How does a small helical protein grip a surface where acidic side chains lie among hydrophobic ones? Carboxylates are costly to bury without a polar partner, while their greasy neighbours favour being covered. That was the problem posed by our target, a DUF4348 domain-containing protein from Bacteroidales.

The target sequence: MLDNNKDNVNVIDSSLVDRPDEYSEDFNTFVEKFSREERFQMQRIKFPISVVVPDSEHEAMASMEEKISRYDWEQLDLTYDSTYLTRPYDQYYQVVRYKNDTAIVEIRGINNGIYADYYFALIDKKWYLVTLYEASF

The starting minibinder, 63 residues long: MSREEFRRRLRAMKRAIRNGNSDIDGFLAEIYRRYGPHYYRVFKRAYKRMLRKFLEELEEERQ

Backbone model:
Amino acid sequence: MLDNNKDNVNVIDSSLVDRPDEYSEDFNTFVEKFSREERFQMQRIKFPISVVVPDSEHEAMASMEEKISRYDWEQLDLTYDSTYLTRPYDQYYQVVRYKNDTAIVEIRGINNGIYADYYFALIDKKWYLVTLYEASF
Amino acid sequence: MSREEFRRRLRAMKRAIRNGNSDIDGFLAEIYRRYGPHYYRVFKRAYKRMLRKFLEELEEERQ
Repeated sequence: MLDNNKDNVNVIDSSLVDRPDEYSEDFNTFVEKFSREERFQMQRIKFPISVVVPDSEHEAMASMEEKISRYDWEQLDLTYDSTYLTRPYDQYYQVVRYKNDTAIVEIRGINNGIYADYYFALIDKKWYLVTLYEASF
Repeated sequence: MSREEFRRRLRAMKRAIRNGNSDIDGFLAEIYRRYGPHYYRVFKRAYKRMLRKFLEELEEERQ
């Protein structure tokens, strides 16, 4: 859906621009590479990264912050999964919300408890994962 | 996964850690198979957190 017509809607990649480091990185392109390439993902996370999680000792309303080092990181796949209708498990919607130099990837379960937010920040024209909110049940 | 199932599986994981005889790899593989990769990540993170907390409790008791 990114290519929605034939007249230069991809203005970030204008043919008149030949200095790509002068333009901010496109988030959709970034997040696909981020999800597919393990080394690239590790380079684009601000470690140690803060993760807000439910406190496992308090099942109701408590939350806690956890710092995750690069050595404890589990690879993350945020590609849009158009096959969700054919999977017997783990179905969810994925929405990207933009605000200023922030992009938030929100996932929400369909008839399940998946609930997470992945906060990305544009820093020196490149996207980085900076915080997670993990409230799945 | 339902909220009730989630709580039940978290409690089972906590008991397995405290008993010192758990097949965590088998537990997580079952989560992946039944509920998918997202819940696998959630439970693996919870396991690391619970284990760290348990080990800290043991260290405090040995003082």

All structures and binding effects here were predicted by a model, and experiments might tell a different story. The binder met the target mainly through its third helix. Each step made replacements in the baseline, the best binder so far.

## Step 1: Positions 39 and 44

Tyr39Thr with Lys44Asn came out behind in the prediction. The tyrosine had rested against target Ile114 and Phe137, hydrogen bonding to their backbones and that of Gly113; threonine bonded only to target Asp90. Asparagine reduced a salt bridge with target Glu74 to a hydrogen bond. Either loss could have mattered.

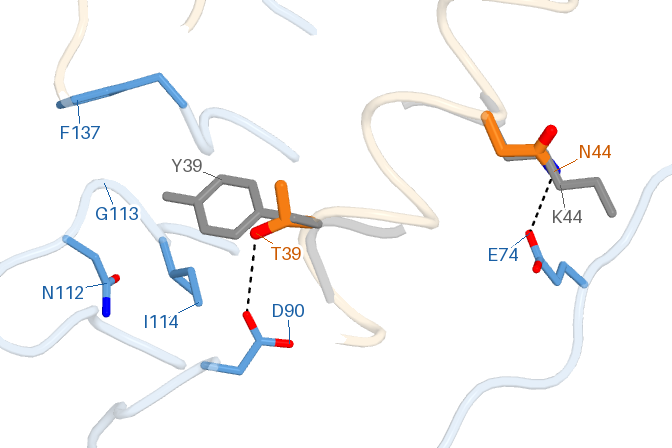
Tyr39Thr and Lys44Asn near target Glu74, Asp90, Ile114 and Phe137, with old side chains gray, new ones orange and target residues blue. Dashes in these pictures mark polar contacts in a single prediction; the text goes by what most predictions agree on, which may be fewer bonds.

## Step 2: Positions 3 and 53

Arg3Gly and Lys53Arg left computed binding about level. Glycine gave up most of the contact with target Phe137, while the new arginine only grazed target Asp55 and Glu57. The starting design remained the baseline.

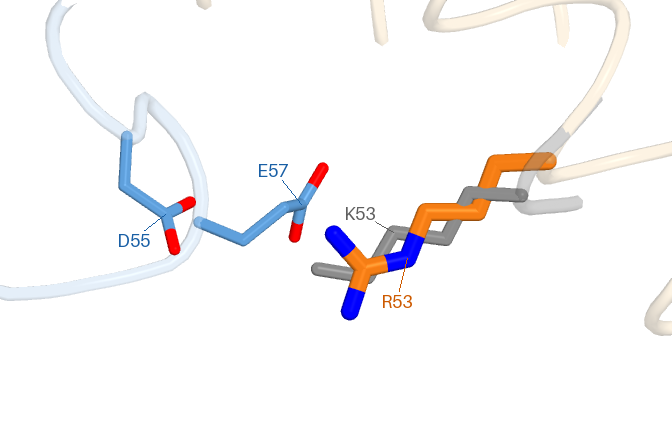
Lys53Arg beside target Asp55 and Glu57.

## Step 3: Positions 38 and 42

With His38Phe and Val42Thr, computed binding went up, and both were carried forward. Histidine had touched target Ile107 and Ile114 and hydrogen bonded to Ser136. Phenylalanine lost that bond but also reached target Leu78, Tyr92 and Tyr118, suggesting a pocket suited to a nonpolar ring. Threonine traded valine's contact with target Glu134 for a slight touch on Ser136; its share was not isolated.

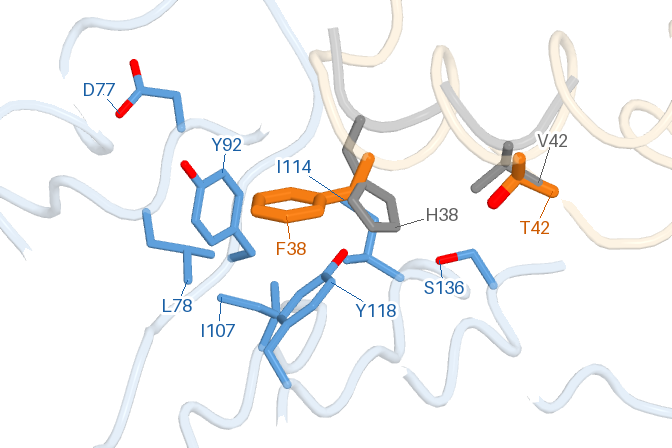
His38Phe and Val42Thr among target Leu78, Tyr92, Ile107, Ile114, Tyr118 and Ser136.

## Step 4: Positions 44 and 45

Lys44Gln plus Arg45Glu was predicted to be severely damaging. The old side chains had formed salt bridges with target Glu74 and Glu134, respectively. The variant could not be placed reliably, but removing positive charges and adding a negative one plausibly turned attraction into repulsion.

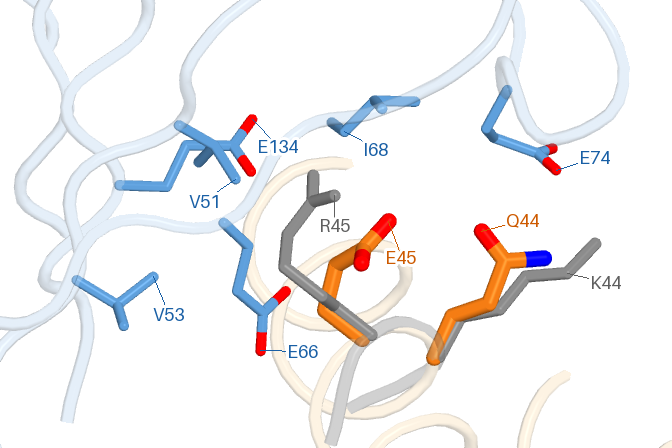
Lys44Gln and Arg45Glu laid onto the baseline pose, near target Val51, Glu74 and Glu134.

## Step 5: Positions 45 and 46

Arg45Tyr and Ala46Met came out ahead in the prediction and joined the baseline. Tyrosine gave up the salt bridge to target Glu134, but lay against Val51, Ile68 and Glu134 and bonded to the Glu74 backbone. Methionine reached target Val53, where alanine had made no lasting contact, and binder Thr42 gained a bond to the target's Glu134 backbone. Broader packing apparently outweighed the lost charge pair.

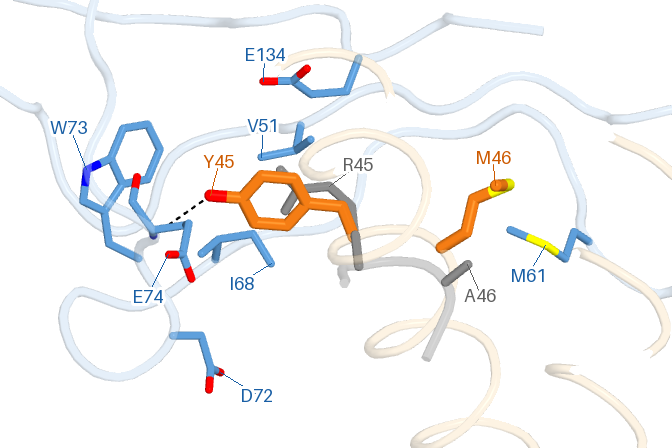
Arg45Tyr and Ala46Met with target Val51, Ile68, Glu74 and Glu134.

## Step 6: Positions 7 and 38

Arg7Leu with Phe38His sent computed binding sharply down. Leucine found target Glu59, but histidine, although it recovered the bond to target Ser136, let go of Tyr92 and Tyr118. Binder Lys48 also lost its salt bridge to target Asp72. Together with step 3, this suggested a preference for phenylalanine, though neither step changed it alone.

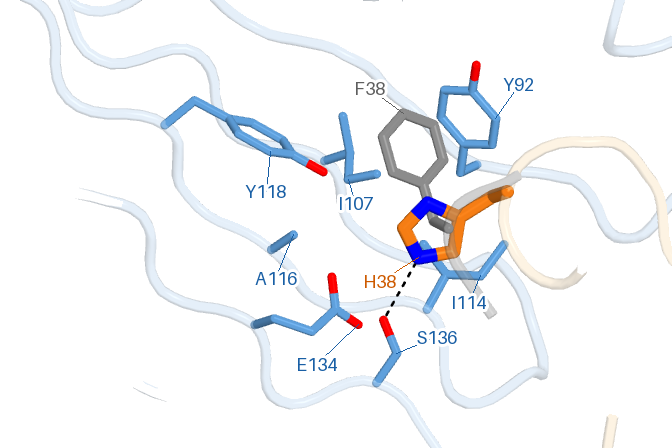
Phe38His amid target Tyr92, Ile107, Ile114, Tyr118 and Ser136.

## Step 7: Positions 3 and 49

Arg3Gln and Arg49Tyr were predicted to be tolerated, without enough benefit to be kept. Glutamine lost only a faint touch on target Phe137. Tyrosine preserved arginine's contacts with target Met64 and Glu66 and added Glu65. Meanwhile, binder Arg41 and Tyr45 lost their hydrogen bonds to the target backbone around Glu74.

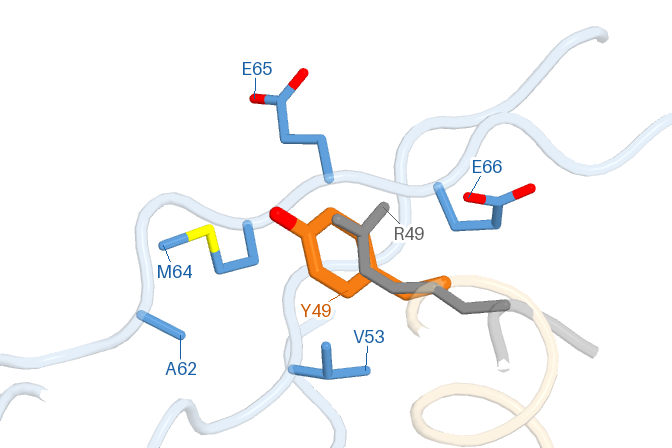
Arg49Tyr alongside target Met64, Glu65 and Glu66.

## Step 8: Positions 41 and 44

The variant carrying Arg41Tyr and Lys44His was expected to be a much weaker binder. Arginine had bonded to the backbone of target Glu74 and Gln75 and paired with Glu134, while lysine had paired with Glu74. No dependable arrangement emerged, so lost charge pairing was only a likely explanation. As in step 4, the lysine's own contribution stayed unresolved.

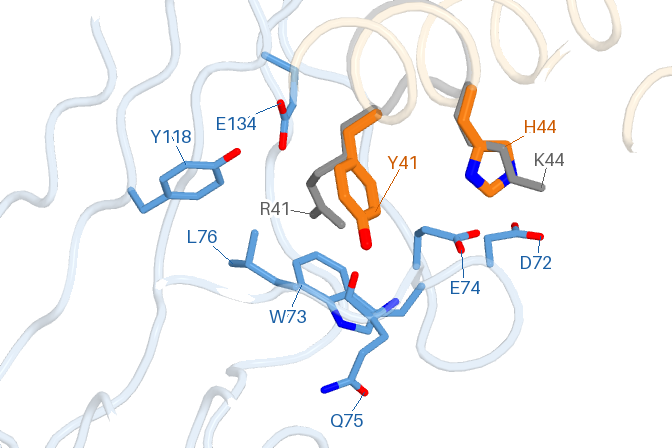
Arg41Tyr and Lys44His superimposed on the baseline pose, near target Glu74, Gln75 and Glu134.

## Step 9: Positions 35 and 38

Computed binding hardly moved with Tyr35Phe and Phe38Tyr, and the baseline stood. Binder position 35 still only skimmed target Asp90. Tyrosine at 38 retained target Tyr92, Ile107, Ile114 and Tyr118, so the pocket seemed able to accommodate a hydroxyl on the ring.

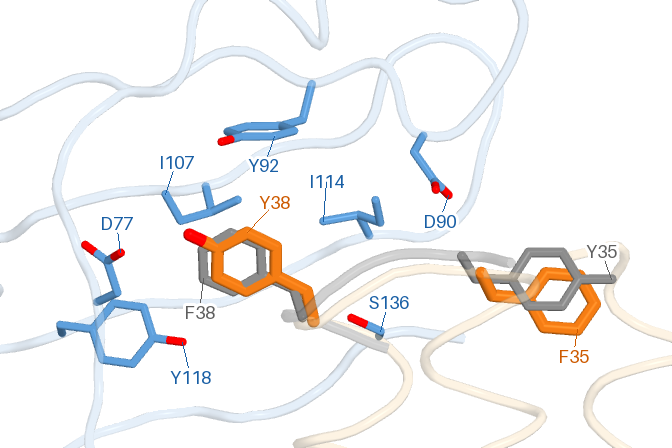
Tyr35Phe and Phe38Tyr with target Asp90, Tyr92, Ile107, Ile114 and Tyr118.

## Step 10: Positions 3 and 38

Arg3Val together with Phe38Val was predicted to be damaging. Valine at 3 settled against target Phe137, but valine at 38 no longer reached target Tyr118, and binder Lys48 parted from target Asp72. The pocket probably needed size as well as hydrophobicity.

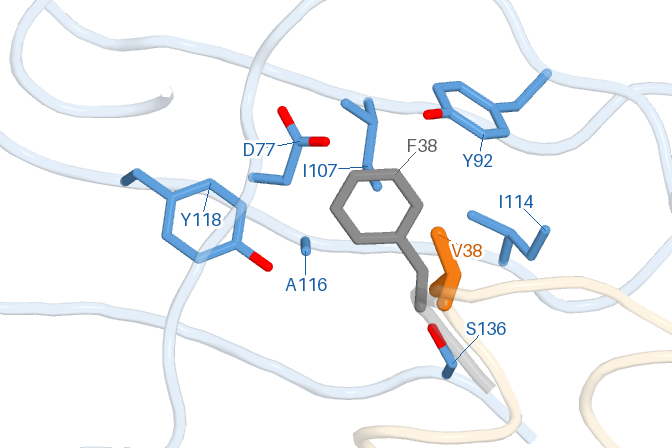
Phe38Val facing target Tyr92, Ile107, Ile114 and Tyr118.

## Step 11: Positions 42 and 49

Thr42Ser and Arg49Tyr came out about even in the prediction and were not retained. Serine kept threonine's bonds to the backbone of target Glu134 and Ser136 despite less packing, suggesting that a small hydroxyl side chain sufficed. Tyrosine exchanged target Met64 for Glu65 and stayed against Glu66.

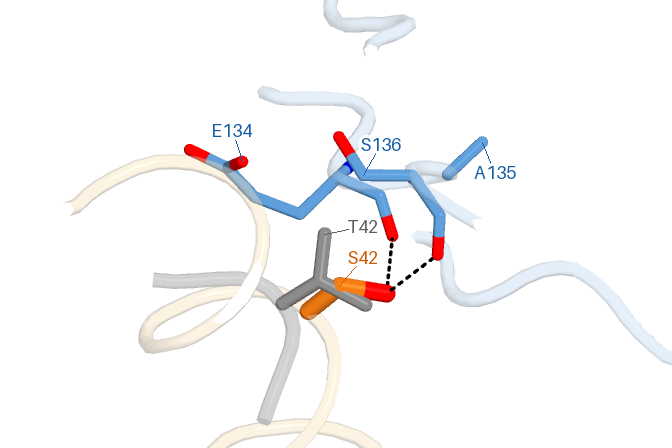
Thr42Ser beside target Glu134, Ala135 and Ser136.

## Step 12: Positions 37 and 45

With Pro37Ile and Tyr45Met, computed binding went down. Neither residue at binder position 37 made steady contact. Methionine kept target Ile68 and Glu134, but traded Val51 for Val53 and lacked tyrosine's bond to the Glu74 backbone. The salt bridge from binder Lys48 to target Asp72 also disappeared. A broad ring may have fitted better than a flexible chain.

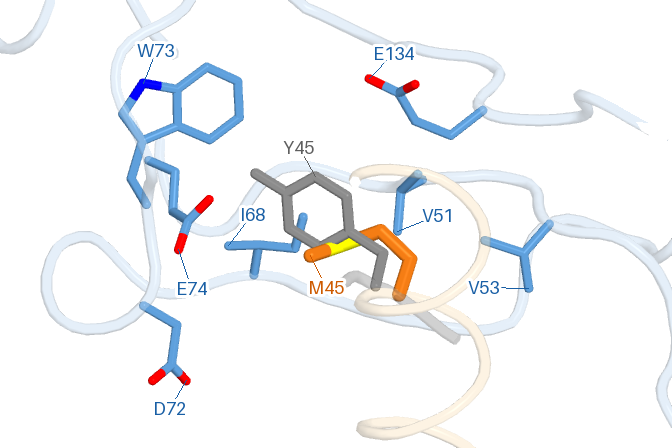
Tyr45Met near target Val51, Val53, Ile68, Glu74 and Glu134.

## Step 13: Positions 42 and 52

Thr42Asn plus Arg52Lys gave what was expected to be a weaker binder. Asparagine held on to the backbone of target Ser136 but lost Glu134. Lysine, shorter than arginine, merely brushed target Glu66 where there had been a salt bridge. Preserving polarity and charge apparently did not preserve the geometry.

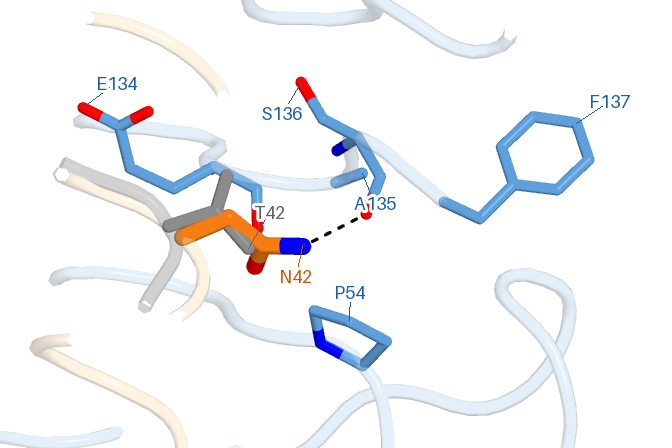
Thr42Asn next to target Glu134, Ala135 and Ser136.

## Step 14: Positions 36 and 49

Gly36Ala with Arg49Tyr fell far behind in the prediction, and no reliable complex was modelled. That tyrosine had been tolerated in steps 7 and 11, which cast suspicion on alanine. Contacts offered no explanation, since binder Gly36 had no steady partner. It sat in the loop before the third helix, where the turn may have required backbone angles unfavourable for alanine.

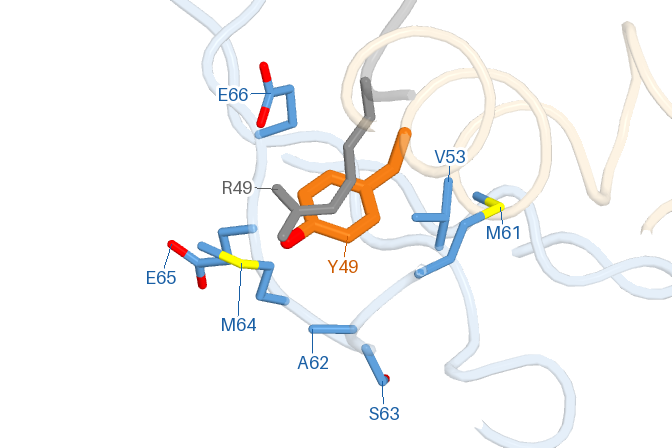
Arg49Tyr overlaid on the baseline pose, near target Met64, Glu65 and Glu66.

## Step 15: Positions 11 and 53

Arg11Glu and Lys53Arg were predicted to be roughly neutral, leaving the baseline unchanged. Binder position 11, on the first helix, had no steady partner with either charge, and the new arginine scarcely met target Met64. Both positions appeared peripheral.

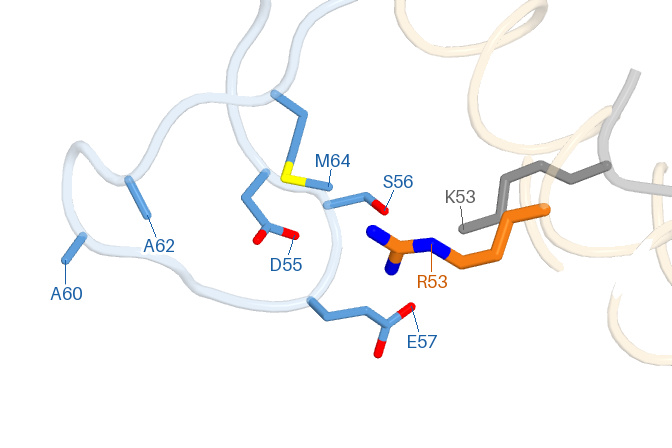
Lys53Arg near target Asp55, Glu57 and Met64.

## Step 16: Positions 39 and 42

Computed binding dropped steeply with Tyr39Leu and Thr42His. Tyrosine had spanned target Gly113, Ile114, Ser136 and Phe137; leucine touched only Phe137, without hydrogen bonds. Histidine lost threonine's bonds to target Glu134 and Ser136. Binder Phe38 also lost target Tyr92 and Tyr118, suggesting that the disturbance spread into the neighbouring pocket.

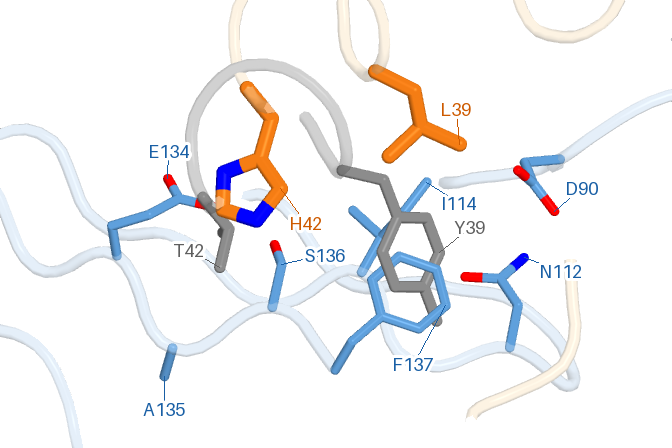
Tyr39Leu and Thr42His with target Ile114, Glu134, Ser136 and Phe137.

## Step 17: Positions 39 and 40

Tyr39Leu, now paired with Tyr40Phe, was predicted to be strongly damaging. Leucine contacted target Ile114 and Phe137 but could not reproduce tyrosine's backbone bonds. Phenylalanine lost both the hydrogen bond and the packing with target Glu74. Since this step and the previous one shared Tyr39Leu, that replacement was the likelier cause.

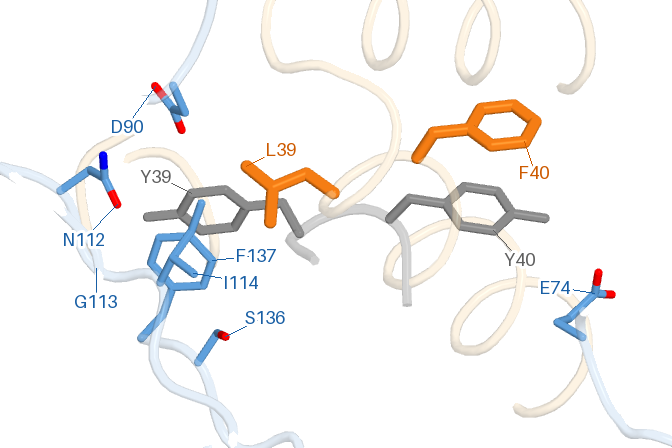
Tyr39Leu and Tyr40Phe near target Glu74, Gly113, Ile114 and Phe137.

## Step 18: Positions 40 and 50

Tyr40Gly and Met50Leu made little difference to computed binding and were not adopted. Glycine lost target Glu74, but binder Tyr32 took up both packing and hydrogen bonding there, and leucine added contact with target Ser56. Such compensation may have explained why a whole ring could be spared.

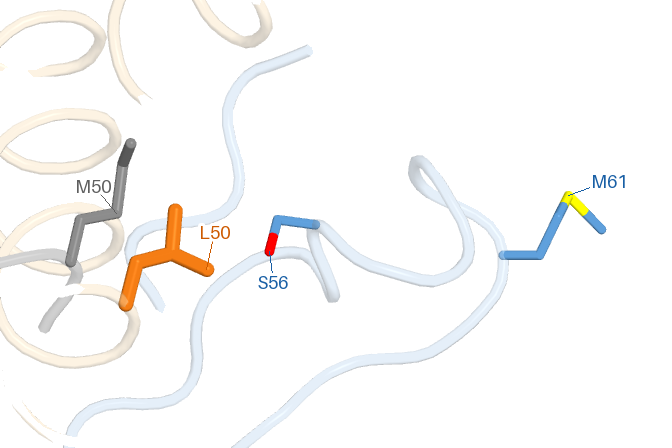
Met50Leu beside target Ser56 and Met61.

## Step 19: Positions 35 and 48

Tyr35His with Lys48Arg was predicted to be advantageous, and both entered the baseline. Histidine, on the second helix, lay against target Asp90 and hydrogen bonded to it, where tyrosine had only grazed it. Arginine kept lysine's salt bridge to target Asp72, added another to Glu66 and touched Ile68, plausibly thanks to its broader charged group. Either replacement could have supplied the gain. Binder Arg41 and Tyr45 lost their bonds to the target backbone, which therefore seemed dispensable.

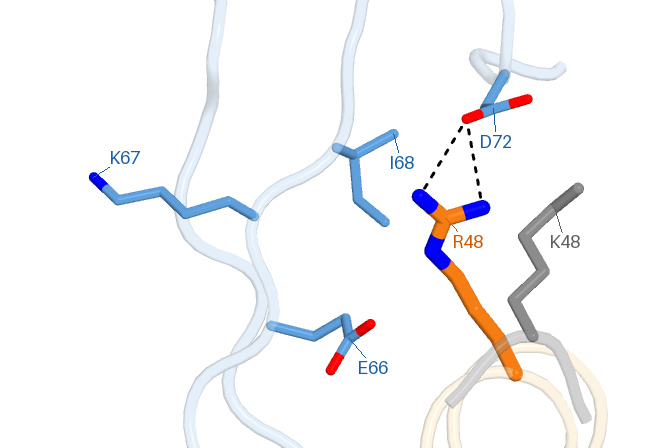
Lys48Arg among target Glu66, Ile68 and Asp72.

## What the predictions favoured

The best design came from step 19 and finished far ahead of the start in the prediction. It carried Tyr35His, His38Phe, Val42Thr, Arg45Tyr, Ala46Met and Lys48Arg.

Its sequence: MSREEFRRRLRAMKRAIRNGNSDIDGFLAEIYRRHGPFYYRTFKYMYRRMLRKFLEELEEERQ

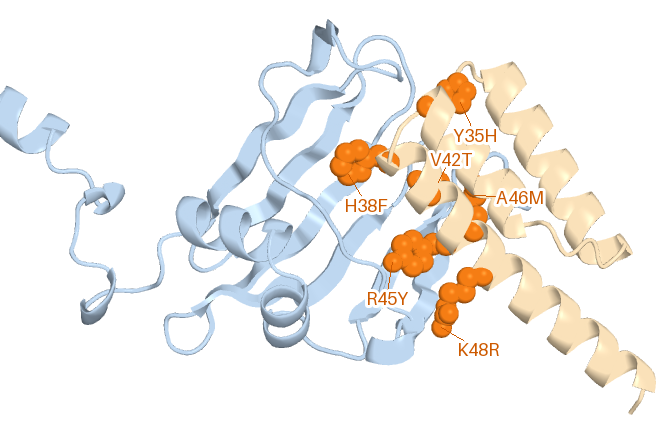
The whole final complex, with the target pale blue, the binder pale orange and side chains that differ from the start as orange spheres.

So what did this target want? Because replacements came in pairs, each preference remained an inference. At the centre of the binder's third helix, the predictions favoured phenylalanine or tyrosine at 38 to fill the hydrophobic pocket, tyrosine at 39 to combine packing with bonds to the target backbone, and threonine or serine at 42. Tyrosine at 45, accompanied by methionine at 46, extended the nonpolar contact.

Around that centre, they favoured partners for the target's acids: binder Arg41 for target Glu134, Lys44 for Glu74, Arg48 for Glu66 and Asp72, Arg52 for Glu66, and His35 for Asp90. Binder positions 3, 11, 40, 49, 50 and 53 appeared more forgiving. The predictions argued against histidine or valine at 38, losing the tyrosine at 39, larger side chains at 42, replacing the loop glycine at 36, and stripping positive charge from 41 and 44 or putting an acid at 45.